# Side-chain substitutions in a minibinder against a WYL domain-containing protein

The target is a WYL domain-containing protein from Bacteroidota, and the sequence shown may be a single domain of it. The binder is a helical minibinder of 93 residues.

Target sequence: MAAVTPNIQFTLLVKIEGRLREFNFRKRSAQLYDVDTADEKGARFQFNWKEVDGAWEITSLANLPDWIRRNTSSLREKFHEHLL

Starting binder sequence: SVMKEFERKMLAGLKKSKKAALRVMIEYQRRADASKDPEAFFRGLIRAVLLALGKLEGKPAREEYFENILVKLQKAKPGERVRHLEEAERKAN

Structure prediction before any mutation:
């Protein structure tokens, strides 16, 4: 079965703990995005961003650095600003 | 790679001046606009600038200046990013 991949992609720039961080979103469905980000040394991190009970959350925090885990609210705020 | 080359040139420009760094960004934004997938290329440029800024030491005002440039370019309409950079380059010292 071929996956349907929406062509909706965008980048959010979020200032987190003194650094501008990039989060690259790719829409999978109405309630799900794949997200890619990197730290200042170029290490890459990926996670799913899912709408659960009206709130957008990271679905798995394991193996994510603390600067992502501690700052989900800032990411949510920027994500909501992006929504039209 | 193109993005590694850009990162090196960007860091060198950042060490010299705002104007030098903006000229590097203009060069590569023109290449992004001419590429097969301009938005994917631009996302790569954002990452490379952020990596270069992470290596820039002792110039927090210059770092903040270029962070603001990235935010402005992200909000810009596709196809207008070179113009924004050229305007900034004309005003920079």

The site is a surface of strands and adjoining loops, where the target's hydrophobic L13 and L20 lie among polar and charged residues such as Q9, T11, K15 and E22. The starting design meets it with helix 3 (R43, I46, R47, L50) and helix 4 (E67, V71, Q74).

All structures are computed, and the effect of each substitution is inferred from those predictions rather than measured. Each variant is compared with the parent sequence, meaning the best design up to that point.

## R47S

R47S, in binder helix 3, improves predicted target engagement. The arginine packs against target E22 and forms salt bridges with E22 and D36, but also lies near the like-charged target R44. Serine instead hydrogen-bonds to E22. Binder L70 gains contact with target L20, while binder I46 loses its packing on E22. Relief of charge repulsion and bulk may outweigh the lost salt bridges. R47S joins the parent sequence.

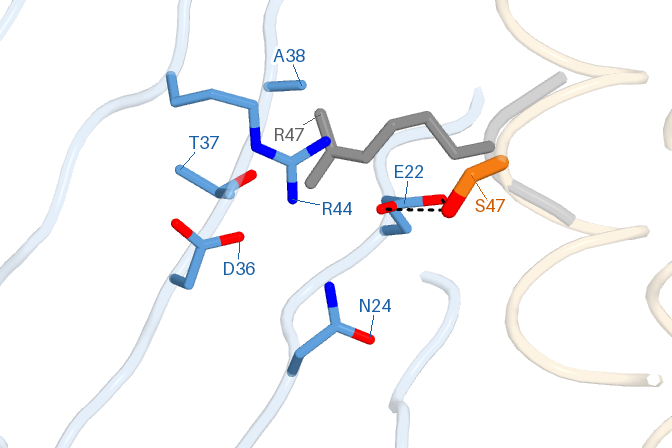
R47S near target E22, D36 and R44, with the old side chain in gray, the new one in orange and target residues in blue. In every panel, a dashed line is a polar contact in that particular model; the text goes by what most predictions agree on, which may be fewer bonds.

## R90K

R90K, in helix 5, seems inconsequential for predicted binding. Neither side chain makes a lasting contact with the target, and the positive charge is conserved. The parent keeps R90.

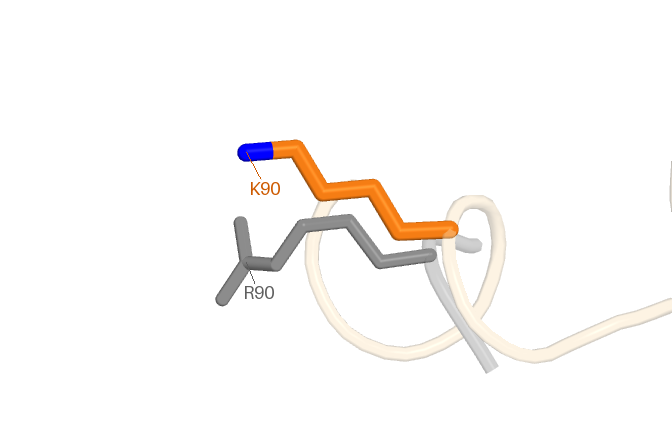
R90K, with no target residue near enough to be drawn.

## S47Y

With S47Y in helix 3, modelled binding falls. Tyrosine packs against target A38 but gives up the hydrogen bond to E22. Binder I46 regains its packing on E22, whereas binder L50 loses its own, and binder E67 loses a hydrogen bond to the backbone of target L20. Both large residues tried at position 47 trail serine, suggesting that a small side chain lets the helices seat better. S47 stays.

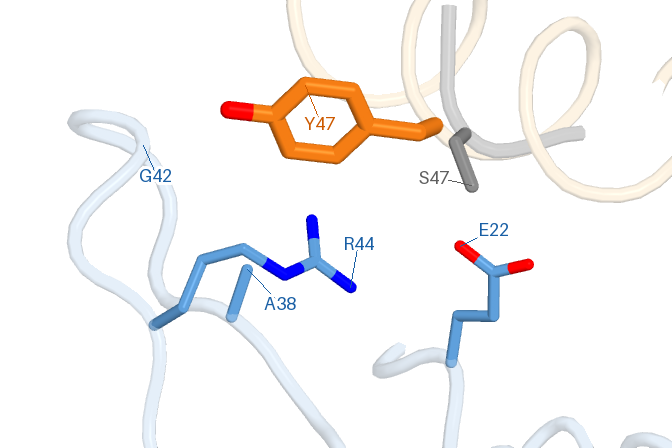
S47Y beside target E22, A38, G42 and R44.

## L50I

L50I, in helix 3, sharply reduces predicted engagement. The leucine rests against target L20 and E22, and with isoleucine the binder has no reliable placement. The two residues match in size and hydrophobicity, so the likely problem is shape: isoleucine branches next to the backbone and is less suited to a helix. L50 is retained.

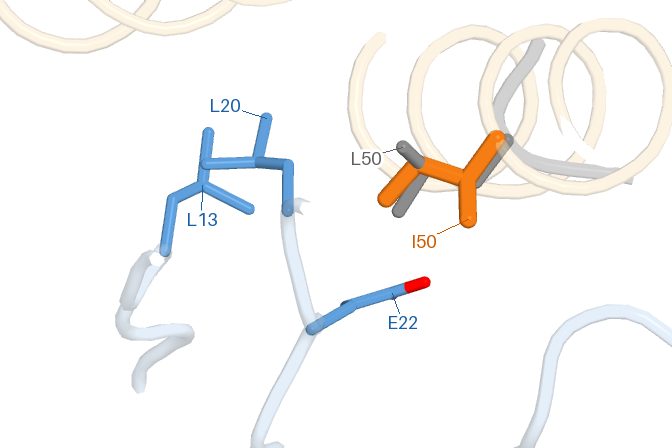
L50I with target L13, L20 and E22.

## I46P

I46P, also in helix 3, appears highly unfavorable to predicted binding. The isoleucine only grazes target L13 and E22, yet the proline variant yields no dependable complex. Proline lacks a backbone amide hydrogen and probably distorts the helix that presents S47 and L50. The parent is unchanged.

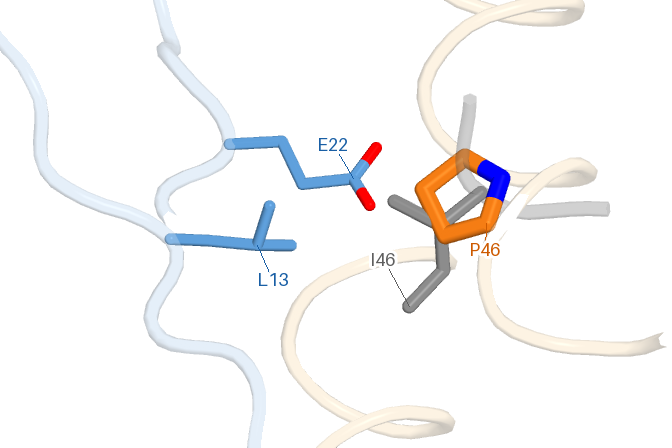
I46P with target L13 and E22.

## L50Y

Expected binding drops steeply with L50Y in helix 3. Leucine's packing on target L20 and E22 gives way to an uncertain binding arrangement. A rigid ring with a hydroxyl group may not fit the space that leucine fills. The substitution is discarded.

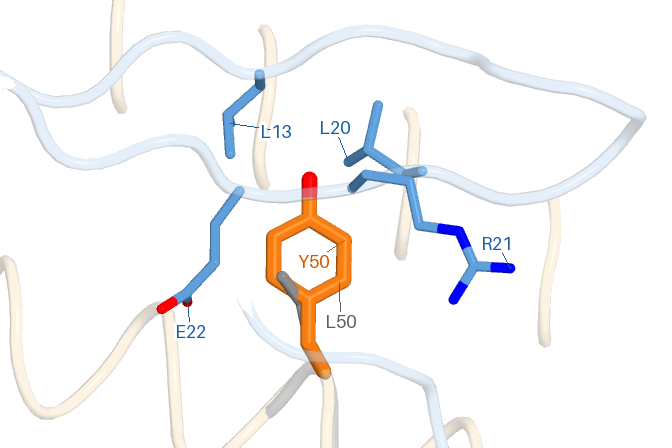
L50Y, overlaid on the parent's pose, near target L13, L20, R21 and E22.

## E67L

E67L, in helix 4, greatly weakens computed engagement. The glutamate forms a salt bridge with target K15, hydrogen-bonds to the backbone of target L20 and packs against that residue. The leucine variant cannot be placed with confidence. Leucine could supply packing but neither polar interaction, which suggests that the carboxylate anchors this helix. E67 remains.

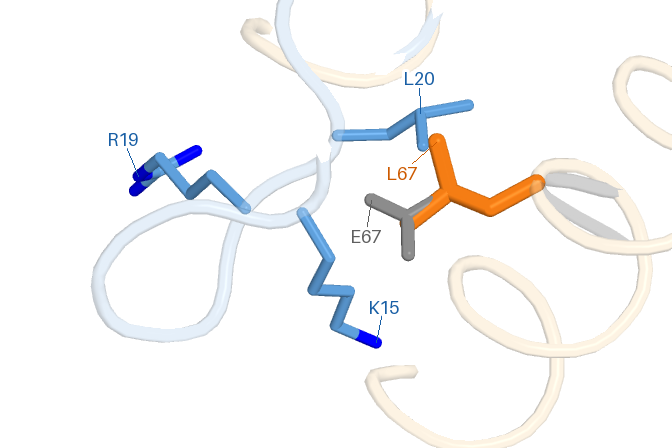
E67L, overlaid on the parent's pose, near target K15, R19 and L20.

## L51A

L51A, in helix 3, seems strongly detrimental to predicted binding. The leucine lightly touches the target's D39 to G42 stretch, and alanine makes no consistent contact. Such marginal contacts do not readily explain so large a loss. L51 is kept.

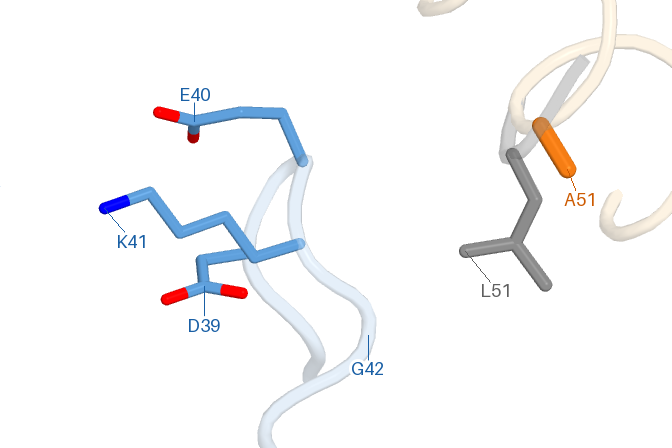
L51A facing target D39, E40, K41 and G42.

## L50H

With L50H in helix 3, modelled binding is far lower. No credible pose remains once the leucine that lies against target L20 and E22 is replaced. Histidine is flat and polar, probably a poor partner for the aliphatic side chain of L20. The parent keeps L50.

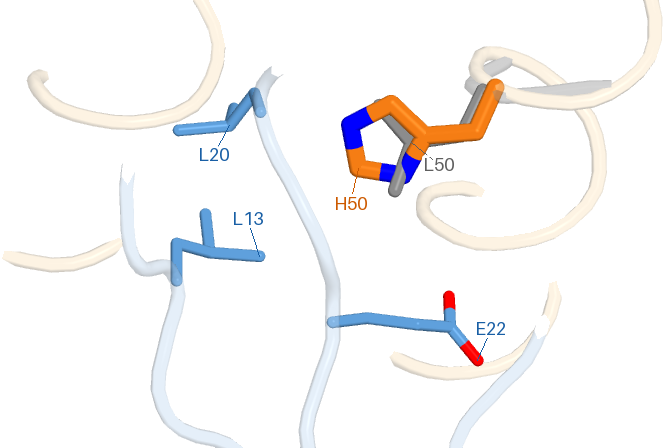
L50H, overlaid on the parent's pose, near target L13, L20 and E22.

## R43Y

R43Y, in helix 3, reduces predicted engagement. The arginine, which hydrogen-bonds to target Q9 in the starting design, only brushes target T11 in the current parent. Tyrosine packs against T11, and binder I46 gains packing on target L13. These added contacts leave the decline unexplained. R43 stays.

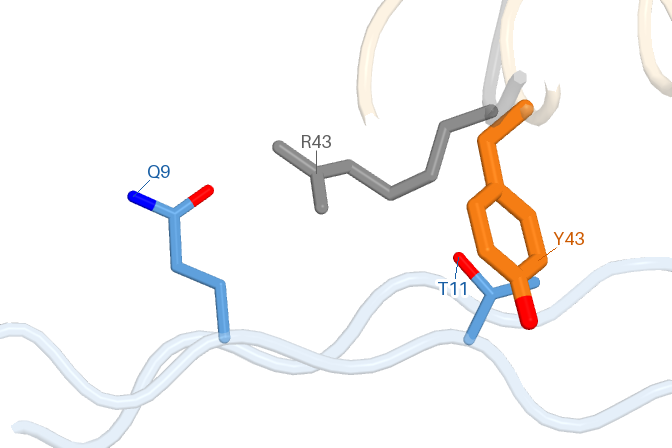
R43Y with target Q9 and T11.

## L70K

L70K, in helix 4, appears very unfavorable to computed binding. The leucine packs against target L20, and the lysine variant has no well-defined position on the target. Burying a charge against a hydrophobic residue is the probable cost. L70 is retained.

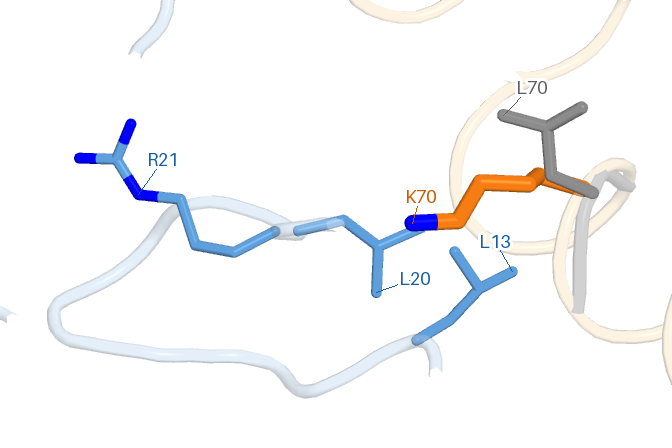
L70K, overlaid on the parent's pose, near target L13, L20 and R21.

## R83K

Expected binding is essentially flat with R83K in helix 5. As at position 90, one basic residue replaces another, and neither engages the target steadily. The substitution is not adopted.

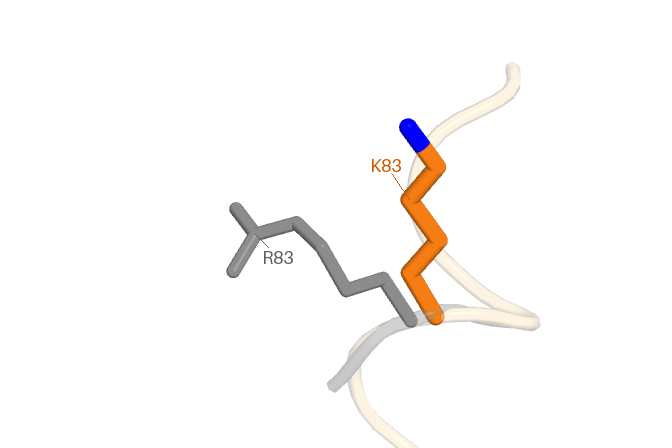
R83K, with no target residue within drawing distance.

## L51S

L51S, in helix 3, markedly reduces predicted engagement. Leucine's light contact with target D39 to G42 shrinks to a glancing one with E40, and binder L70 and V71 both lose their packing on target L20. Since alanine also fares badly, leucine's bulk may help hold the binder's helices in position. The parent is unchanged.

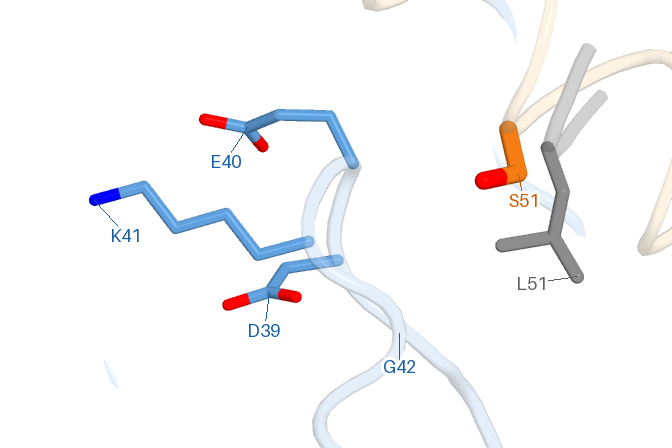
L51S facing target D39, E40, K41 and G42.

## R43Q

R43Q, in helix 3, seems unfavorable to predicted binding. Glutamine hydrogen-bonds to target T11, which arginine hardly reaches, so the contacts again fail to explain the outcome. Both replacements at position 43 remove a positive charge, which may matter over a longer range. R43 is kept.

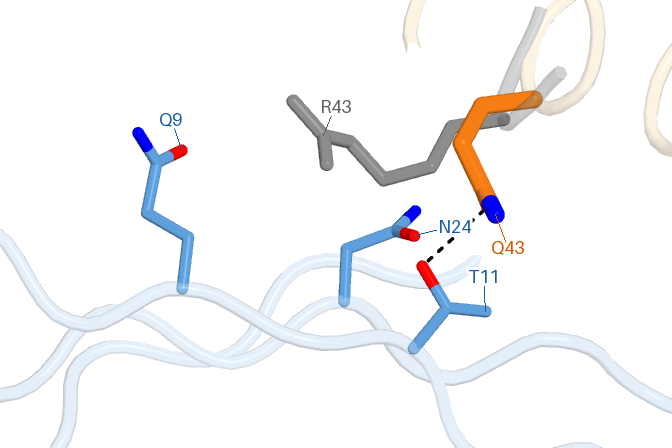
R43Q with target Q9, T11 and N24.

## E63Q

With E63Q in helix 4, modelled binding rises substantially. The glutamate forms a salt bridge with target R19, whereas glutamine hydrogen-bonds to the backbone of target G18, in a loop. Binder E67 also gains packing on R19. Unlike a carboxylate, an amide can donate a hydrogen bond, and a backbone partner may fix the helix more precisely than a flexible, exposed arginine does. E63Q joins R47S in the parent sequence.

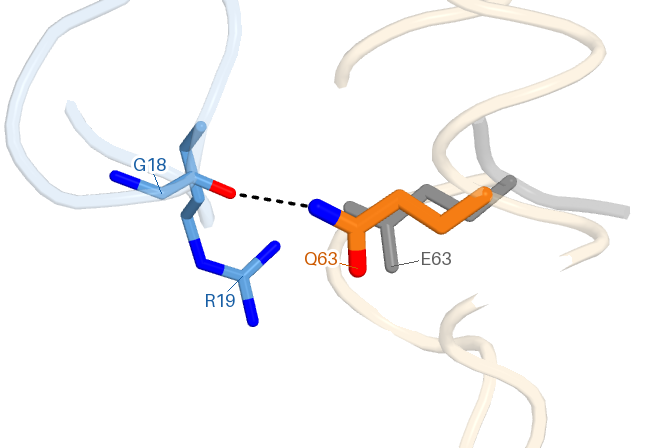
E63Q with target G18 and R19.

## L53F

L53F, in helix 3, lowers predicted engagement. The leucine makes marginal contact with target R19, and phenylalanine makes none that persists. Binder Q63 loses its bond to the target G18 backbone, and binder E67 its packing on R19. The larger ring may act indirectly by shifting helix 4. L53 stays.

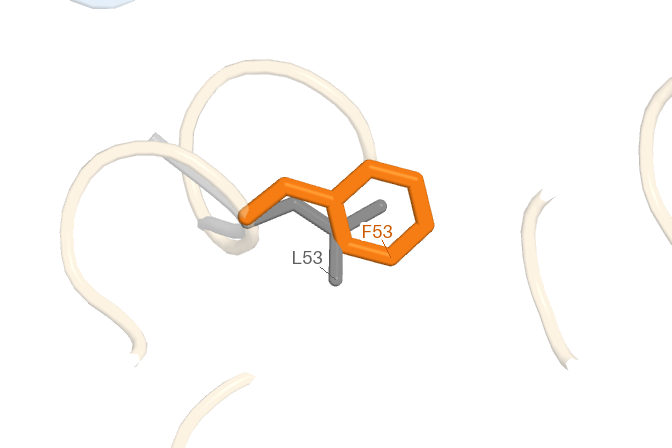
L53F, with no target residue close enough to appear.

## L50A

L50A, in helix 3, appears severely unfavorable to computed binding. Alanine removes most of the side chain that packs on target L20 and E22, and no convincing complex results. Because alanine suits helices, lost packing is the likelier cause. With the isoleucine, tyrosine and histidine results, this points to a need for leucine's particular size and shape. L50 remains.

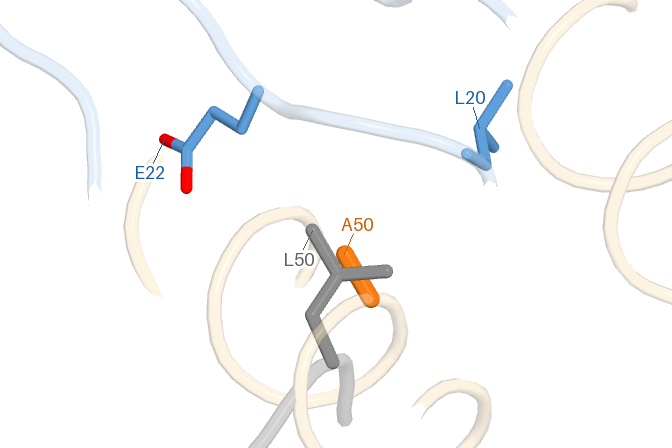
L50A with target L20 and E22.

## Q74N

Expected binding goes up with Q74N in helix 4. Both amides hydrogen-bond to the backbone of target T11 and pack against target L13. Binder V71 gains packing on L13, while binder E67 loses its packing on target R19. Shorter by one methylene, asparagine may draw the helix closer to the strand while preserving the hydrogen bond. Q74N is carried into the parent sequence.

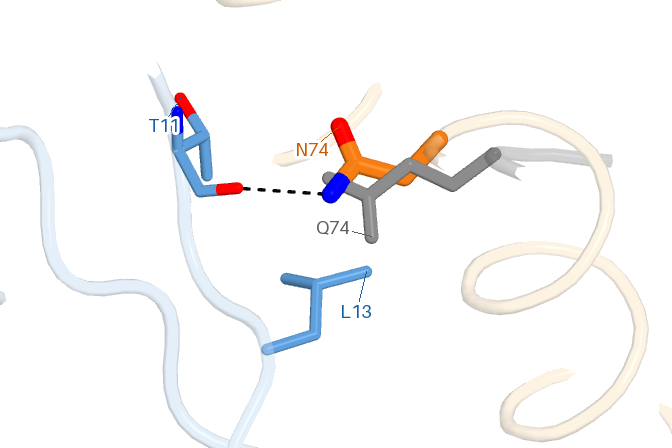
Q74N with target T11 and L13.

## N74R

N74R, in helix 4, strongly reduces predicted engagement. Arginine still packs against target L13 but lacks the hydrogen bond to the T11 backbone. Binder V71 loses its contact with L13, although binder E67 regains packing on target R19. The order of asparagine, glutamine and arginine suggests a preference for a short amide. N74 is retained.

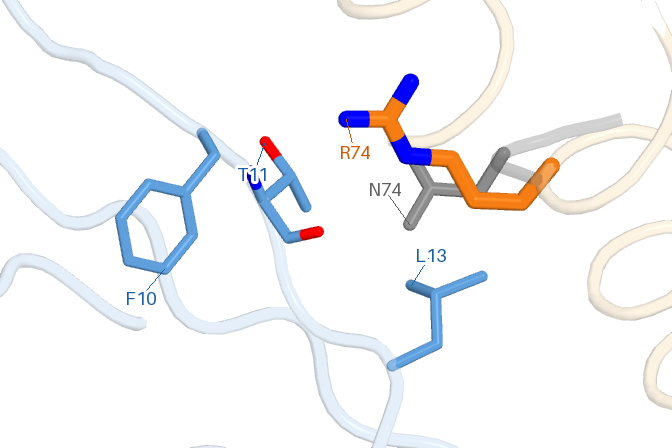
N74R with target F10, T11 and L13.

## Final design

The best design overall carries R47S, E63Q and Q74N. Its interface is modelled with confidence, and its predicted binding is far better than that of the starting design.

Final binder sequence: SVMKEFERKMLAGLKKSKKAALRVMIEYQRRADASKDPEAFFRGLISAVLLALGKLEGKPARQEYFENILVKLNKAKPGERVRHLEEAERKAN

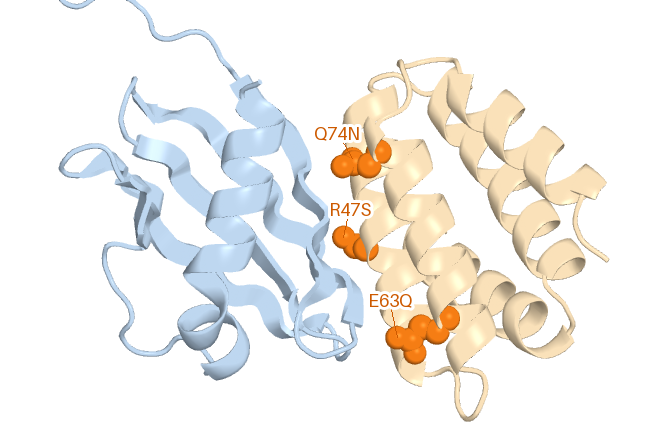
The final complex, with the target in pale blue, the binder in pale orange and side chains that differ from the start as orange spheres.

## What the predictions favor against this target

The predictions favor aliphatic packing around target L20 and L13. Binder L50, L70 and V71 cover L20, and V71 also reaches L13. Position 50 accepts none of the smaller, β-branched or aromatic replacements tried, and position 70 rejects lysine. Binder L51, which rests on target K41 in the final model, is far preferable to a small residue.

Around this patch, the models favor polar side chains of the appropriate reach. Binder E67 provides an acid for target K15 and a hydrogen bond to the L20 backbone. Neutral amides at binder positions 63 and 74 bond to the target backbone at G18 and T11, and a small serine at 47 bonds to target E22.

The changes to avoid are bulk at binder positions 47 and 53, arginine at 74, leucine at 67, proline at 46, and tyrosine or glutamine in place of R43. Conservative exchanges at 83 and 90, away from the interface, make little difference. Extra contacts alone are a poor guide to predicted binding, and at positions 47 and 63 the favored residue is one that gives up a salt bridge.